# Changing a minibinder against an IS630 family transposase

The target is an archaeal IS630 family transposase, or possibly one domain of it.

Target sequence: MVLRGLYEDKDPNKIIISFDEKVKIAIKEYFGSVYTKERFATYPAKQKVKGLLEMPAGINIKTGKVHYWFYDWKNSFVVIECLEKLLEEYSGKEIYVIMDNWSAHKSYDIKVWNTLHPRMHLVYLPSGASFLNKIERVFSFLSRDVLQNSNFQTVREAMENISNYFDNGGSIMV

Starting binder sequence: SYEEEFRRALREGDADRALYALDNMPDPKEFLKTITHQEIRNLLDLIVEKNAPKHASLLNEVYGADLLKRIYFEEIEDQ

Folding the sequences together gives this model.
């Protein structure tokens, strides 16, 4: 399959998704709140967050719709879950997902899963060619418009701001 | 020459021969500076087809990711 052909495809029965993970979304260092005596709504002291949030995301090249999800870790099972959500979203369509060569994207678990889900077509980009994946521009806009100017104190705050950004059409199709 | 072989393979869409020619020519970085934007787009498609990180890195060293991205998507955005 020629990659340019996917980016130029006009078949309404084919969904083309550019997919990647935005990793290490920076959350300010969280320590147990010393404000518990002064505030009821502060973070509980026993909650510890490493300051990392993982966001797999995929943009529908034809519509510009951004699908995004939040996880505190990433592996093949997270990827499978995201792919299953795409299958549900686009029931009855052939789905082409463009993704990089990360080993978890190509794991045995994904290969076995894919044999049972023939509507899902995985198209891999080699290392050094990630610039061919259009989702990277979506992540650049997110970083510029939300993450660079943020001082998120909690994972929940980060998730809410990112969701608000995408839900209000903050990213333009790349 | 390997340079002639590369261009022939590229016109024919023969990824294996095109990438083999790059692997065996004397100065592939200097040669790659001479190819056209259309040849760059065609080469990138073959690199993806073969899932070839070595050649992706080579082309990236010559042109850089920002320029390669602009060249690759130039025609797509015109539609």
């Amino acid at each position: 399959m020629v990659l340019r052909g996917l980016y130029e495809d006009k078949d309404p029965n084919k969904i083309i998704i550019s997919f990647d993970e935005k990793v290490k979304i920076a959350i300010k260092e969280y320590f147990g709140s010393v404000y518990t005596k002064e505030r009821f709504a502060t973070y509980p002291a026993k909650q510890k967050v490493k300051g990392l949030l993982e966001m797999p995301a995929g943009i529908n090249i034809k519509t510009g719709k951004v699908h995004y999800w939040f996880y505190d870790w990433k592996n093949s099972f997270v990827v499978i879950e995201c792919l299953e959500k795409l299958l549900e979203e686009y029931s009855g369509k052939e789905i082409y997902v463009i993704m990089d060569n990360w080993s978890a994207h190509k794991s045995y678990d994904i290969k076995v899963w894919n044999t049972l889900h023939p509507r899902m077509h995985l198209v891999y980009l080699p290392s050094g060619a990630s610039f061919l994946n259009k989702i990277e521009r979506v992540f650049s806009f997110l970083s510029r418009d939300v993450l660079q100017n943020s001082n998120f104190q909690t994972v929940r705050e980060a998730m809410e701001n990112i969701s608000n950004y995408f839900d209000n059409g903050g990213s333009i199709m790349v | 020459s390997y340079e002639e072989e590369f261009r022939r393979a590229l016109r024919e869409g023969d990824a294996d021969r095109a990438l083999y020619a790059l692997d065996n020519m004397p100065d592939p970085k200097e040669f790659l500076k001479t190819i056209t934007h259309q040849e760059i787009r065609n080469l990138l498609d073959l690199i993806v087809e073969k899932n070839a990180p070595k050649h992706a890195s080579l082309l990236n060293e010559v042109y850089g990711a920002d320029l390669l991205k602009r060249i690759y998507f130039e025609e797509i955005e015109d539609q």

Every structure and every effect on binding described here is computed rather than measured.

## Step 1: E75M

The binder's E75 sits in a loop and only grazes the target's R4. For the E75M variant, the interface is predicted to bind worse, so the starting design remains the current lead.

M75 finds no lasting contact, and its neighbor I76 leaves the target's Y7 and E8. Losing a negative charge near an arginine may contribute, although the original contact is marginal.

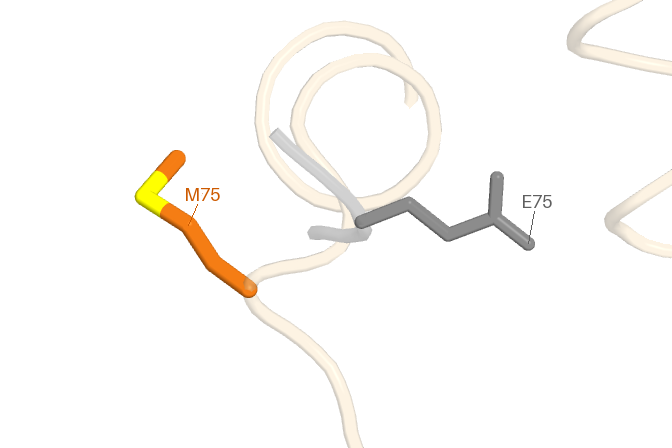
E75M with the old binder laid onto the new pose, the old side chain gray and the new one orange; target residues, blue in other close-ups, are too distant to appear. Only one of the repeated predictions is pictured each time, with dashes for its possible hydrogen bonds; the text goes by what most predictions agree on, which may be fewer bonds.

## Step 2: N51V and Y72F

Binder loop residue N51 hydrogen-bonds to the target's N101 and touches P126. Y72, in binder helix 6, lies against the target's L3, R4, Y7 and L132 and hydrogen-bonds to the R4 backbone. The N51V/Y72F variant's predicted affinity decreases, and both changes are dropped.

The new side chains touch the same partners, but both hydrogen bonds disappear, as does the packing of binder I76. Removing the amide and hydroxyl is a plausible cause, though their separate costs are unknown.

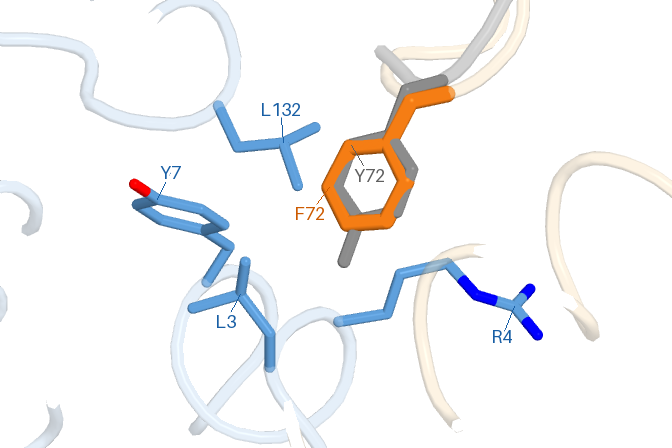
Y72F beside the target's L3, R4, Y7 and L132.

## Step 3: P53D

P53, in binder helix 5, rests on the target's P126 and S127. The P53D change does not appreciably alter the binder's predicted affinity, and the current lead keeps proline.

D53 retains both contacts and adds hydrogen bonds to the target's N101 and the S127 backbone. These may only repay the cost of stripping water from a carboxylate.

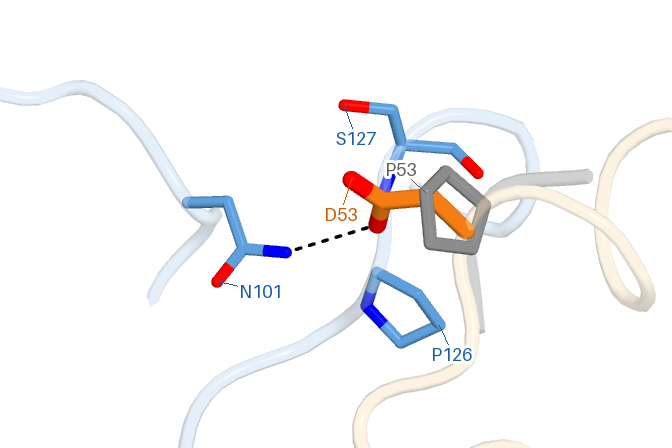
P53D with the target's N101, P126 and S127.

## Step 4: Y72H and I76P

Binder Y72 spans the target's L3, R4, Y7 and L132, while I76, in the following loop, meets the target's Y7 and E8. Predicted binding with Y72H and I76P worsens sharply, and neither is kept.

The variant cannot be placed reliably on the target, so its contacts are unknown. Histidine offers less hydrophobic surface than tyrosine and proline restricts the backbone, so either could be responsible.

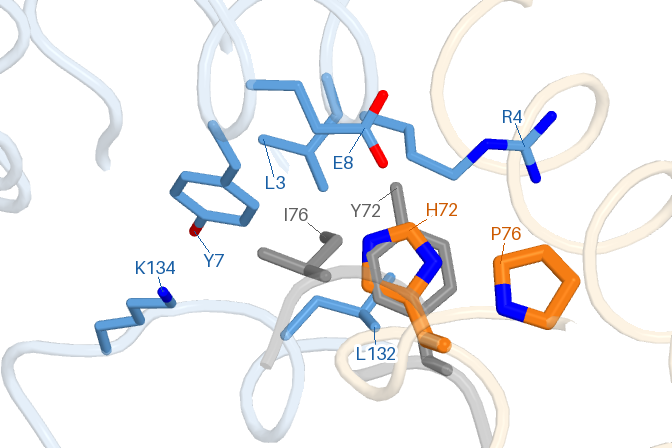
Y72H and I76P with the target's L3, R4, Y7, E8, L132 and K134.

## Step 5: F73I

F73, in binder helix 6, nestles against the target's Y7, L132 and K134. Per the model, binding after F73I moves far downward relative to the current lead, which stays in place.

No trustworthy arrangement of the complex emerges. Isoleucine is also hydrophobic, which suggests that this site needs the reach or flat face of the ring.

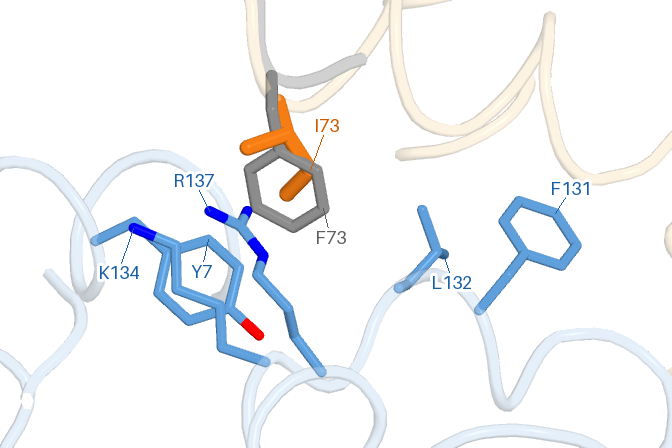
F73I near the target's Y7, F131, L132, K134 and R137.

## Step 6: A56E and L68V

A56, in binder helix 5, touches the target's G128, and L68, in binder helix 6, touches the target's F131. It would seem that A56E with L68V leaves predicted affinity much lower, and the pair is discarded.

The binder's placement is too uncertain to read contacts from. Glutamate may force a charge against the target's loop, or the shorter valine may fall short of F131.

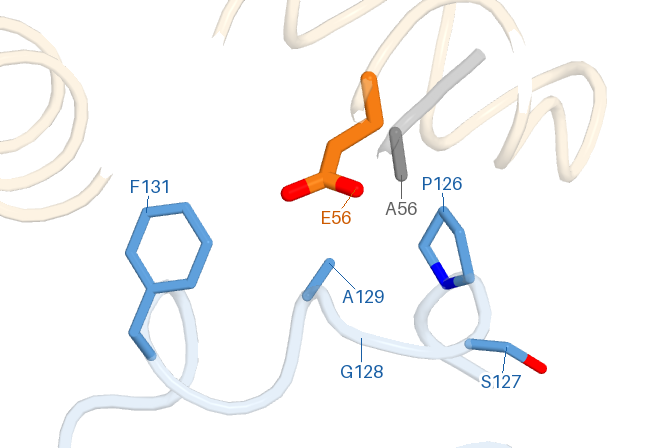
A56E with the target's P126, S127, G128, A129 and F131.

## Step 7: D45E and A52M

D45, in binder helix 4, touches the target's V2 and forms a salt bridge with R4. Binder loop residue A52 just brushes the target's P126. For the D45E/A52M variant, the modelled interface binds worse, so the current lead stands.

E45 touches the target's M1 and R4 but trades the salt bridge for a hydrogen bond to the R4 backbone, while M52 gains nothing. Glutamate's extra length may misplace the charge, though this step does not isolate it.

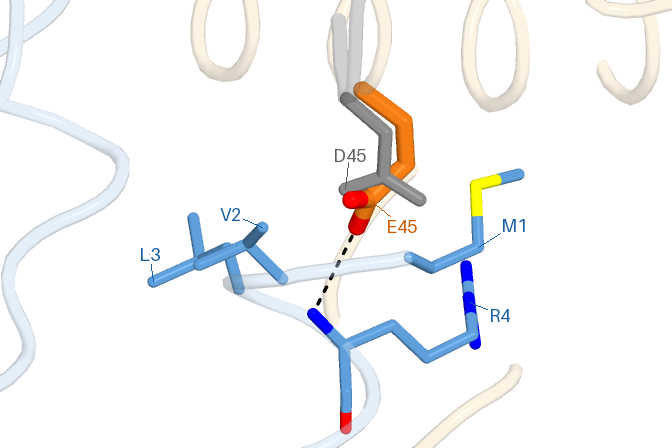
D45E beside the target's M1, V2, L3 and R4.

## Step 8: A52Y and I76M

Both positions lie in binder loops, with A52 scarcely reaching the target's P126 and I76 leaning on its Y7 and E8. The A52Y/I76M variant's computed affinity decreases, and it is set aside.

Y52 still only skims P126, M76 has no stable partner, and binder K69 loses the target's F131. The larger side chains apparently add no useful packing.

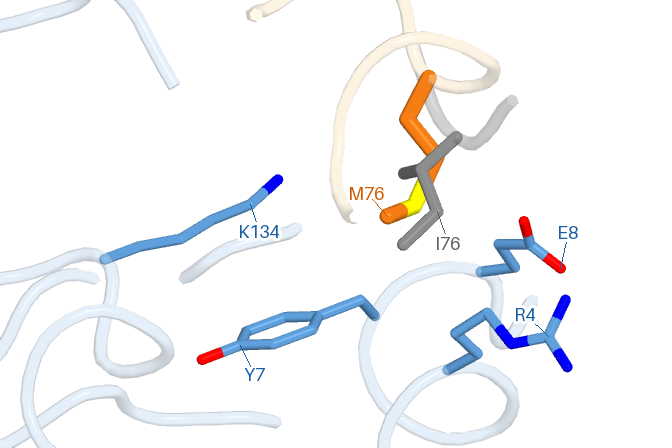
I76M with the target's R4, Y7, E8 and K134.

## Step 9: Q38E and N42D

In binder helix 4, Q38 hardly reaches the target's R4, while N42 hydrogen-bonds to it. Together, the Q38E and N42D changes increase the binder's predicted affinity, and this variant becomes the current lead.

Both new carboxylates form salt bridges with R4. Elsewhere, binder E75 pairs with the target's R137, and binder I76 loses its packing, which is evidently dispensable here. Replacing amides with acids of similar size probably complements the arginine without crowding it, but neither change can take sole credit.

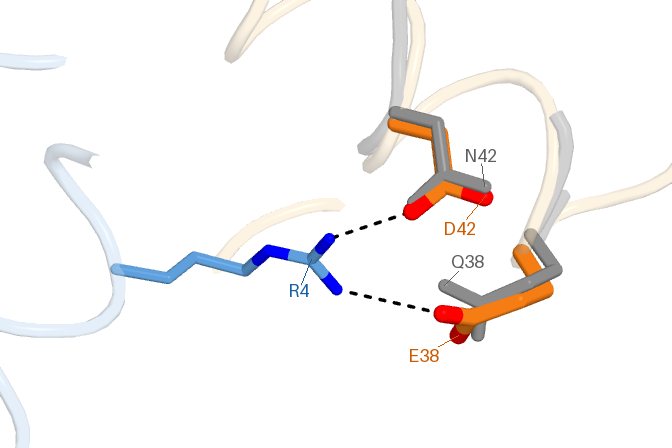
Q38E and N42D around the target's R4.

## Step 10: K69E

K69, in binder helix 6, touches the target's F131 and holds a positive charge close to its R137. Predicted binding with K69E improves, and the change joins the current lead.

E69 keeps the F131 contact and forms a salt bridge with R137. The likely reason for the gain is that repulsion becomes attraction.

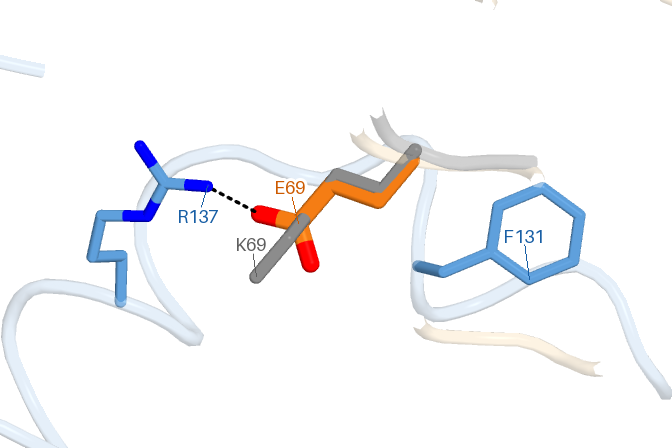
K69E beside the target's F131 and R137.

## Step 11: P53D and F73I

In the current lead, P53 of helix 5 still meets the target's P126 and S127, and F73 of helix 6 meets the target's Y7, L132 and K134. Per the model, binding after P53D and F73I moves steeply downward, so neither is carried forward.

I73 retains only Y7, D53 makes only glancing contacts, and binder N60 loses its hydrogen bond to the target's G128 backbone. The earlier single changes point to F73I as the likelier cause.

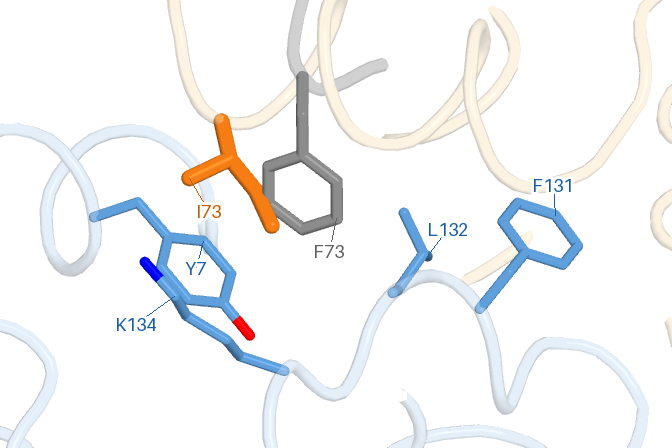
F73I with the target's Y7, F131, L132 and K134.

## Step 12: E38Q and E69K

Binder E38 and E69, in helices 4 and 6, form salt bridges with the target's R4 and R137, respectively. It would seem that restoring both starting residues leaves predicted affinity far lower, so the glutamates stay.

Q38 is again almost out of reach of R4, and K69 keeps only its contact with the target's F131. The two lost salt bridges probably explain the drop, which the retained binder D42 does not prevent.

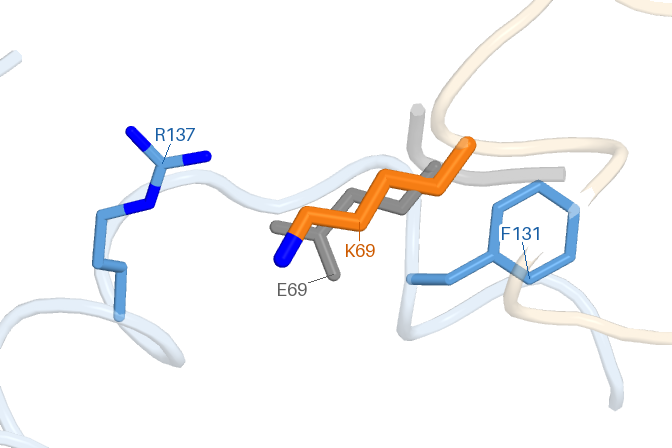
E69K beside the target's F131 and R137.

## Step 13: A56V

A56, in binder helix 5, now lies only loosely against the target's loop from P126 to A129. For the A56V variant, the interface is predicted to bind better, making it the current lead.

V56 fits against the target's P126, G128, A129 and F131. Binder V48 also gains P126, while binder E69 gives up F131. Valine's two additional carbons seem to fill a small gap without introducing charge.

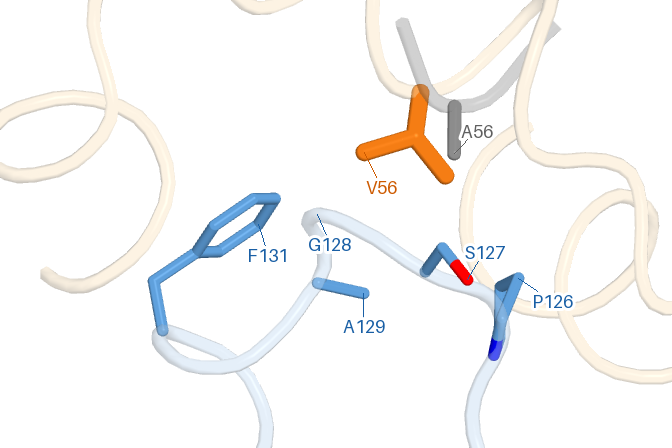
A56V with the target's P126, S127, G128, A129 and F131.

## Step 14: F73A

The ring of binder F73 still reaches from helix 6 to the target's Y7, L132 and K134. The F73A variant's predicted affinity decreases greatly, and phenylalanine is retained.

A73 makes only faint contact with K134. As with isoleucine, a smaller side chain appears unable to span this patch.

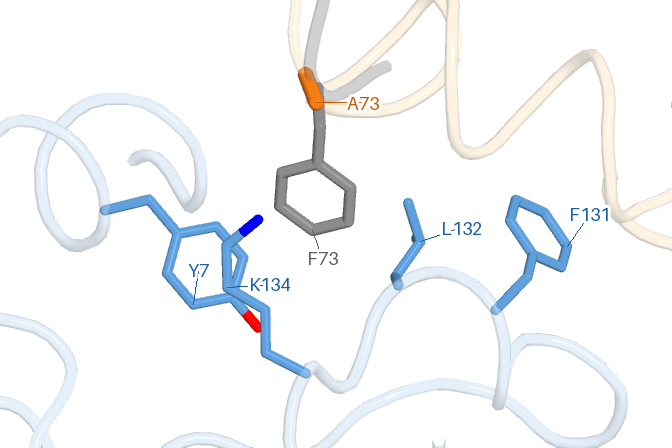
F73A with the target's Y7, F131, L132 and K134.

## Step 15: R41D

R41, in binder helix 4, lies against the target's R4 despite their like charges. The R41D change decreases the binder's predicted affinity and is not adopted.

D41 forms a salt bridge with R4, but binder E38 loses its own, and binder D45 loses its packing there. With three acids already around this arginine, a fourth may simply compete with them.

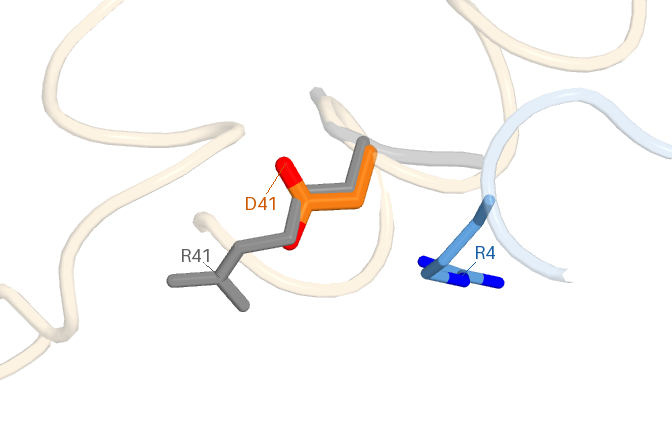
R41D beside the target's R4.

## The final design

The best design is the lead from step 13, carrying Q38E, N42D, A56V and K69E. It is predicted to bind far better than the starting binder, and its interface is modelled with confidence.

Final binder sequence: SYEEEFRRALREGDADRALYALDNMPDPKEFLKTITHEEIRDLLDLIVEKNAPKHVSLLNEVYGADLLERIYFEEIEDQ

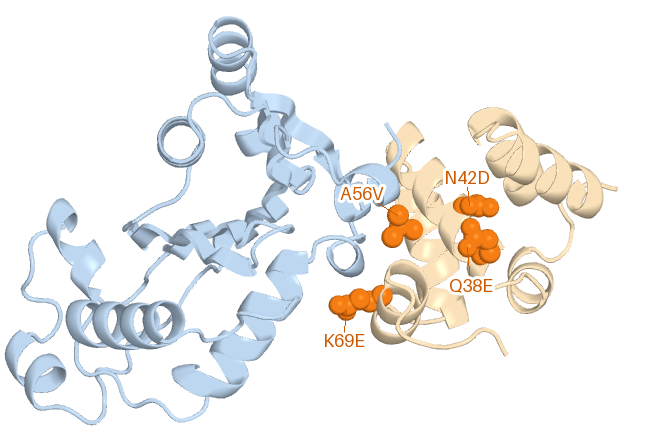
The final complex, with the target pale blue, the binder pale orange and the side chains that differ from the start shown as orange spheres.

## What this target wants from a binder

The predictions favor acids facing two target arginines: binder E38, D42 and D45 around R4, and binder E69 and E75 at R137.

They also favor well-fitted hydrophobic packing. Binder F73 appears to need its large ring, and together with Y72 it covers the target's Y7 and L132. Compact, nonpolar valine suits binder position 56, joining L44, A65 and L68 around the target's F131. Binder N51, N60 and Y72 supply hydrogen bonds.

The predictions argue against shrinking binder F73, placing a positive charge at position 69, adding another acid at 41, or replacing E75 with methionine. Enlarging binder A52, lengthening D45, charging position 56, and replacing N51, L68, Y72 or I76 also fare poorly, but only paired changes test them, so each warning is less certain.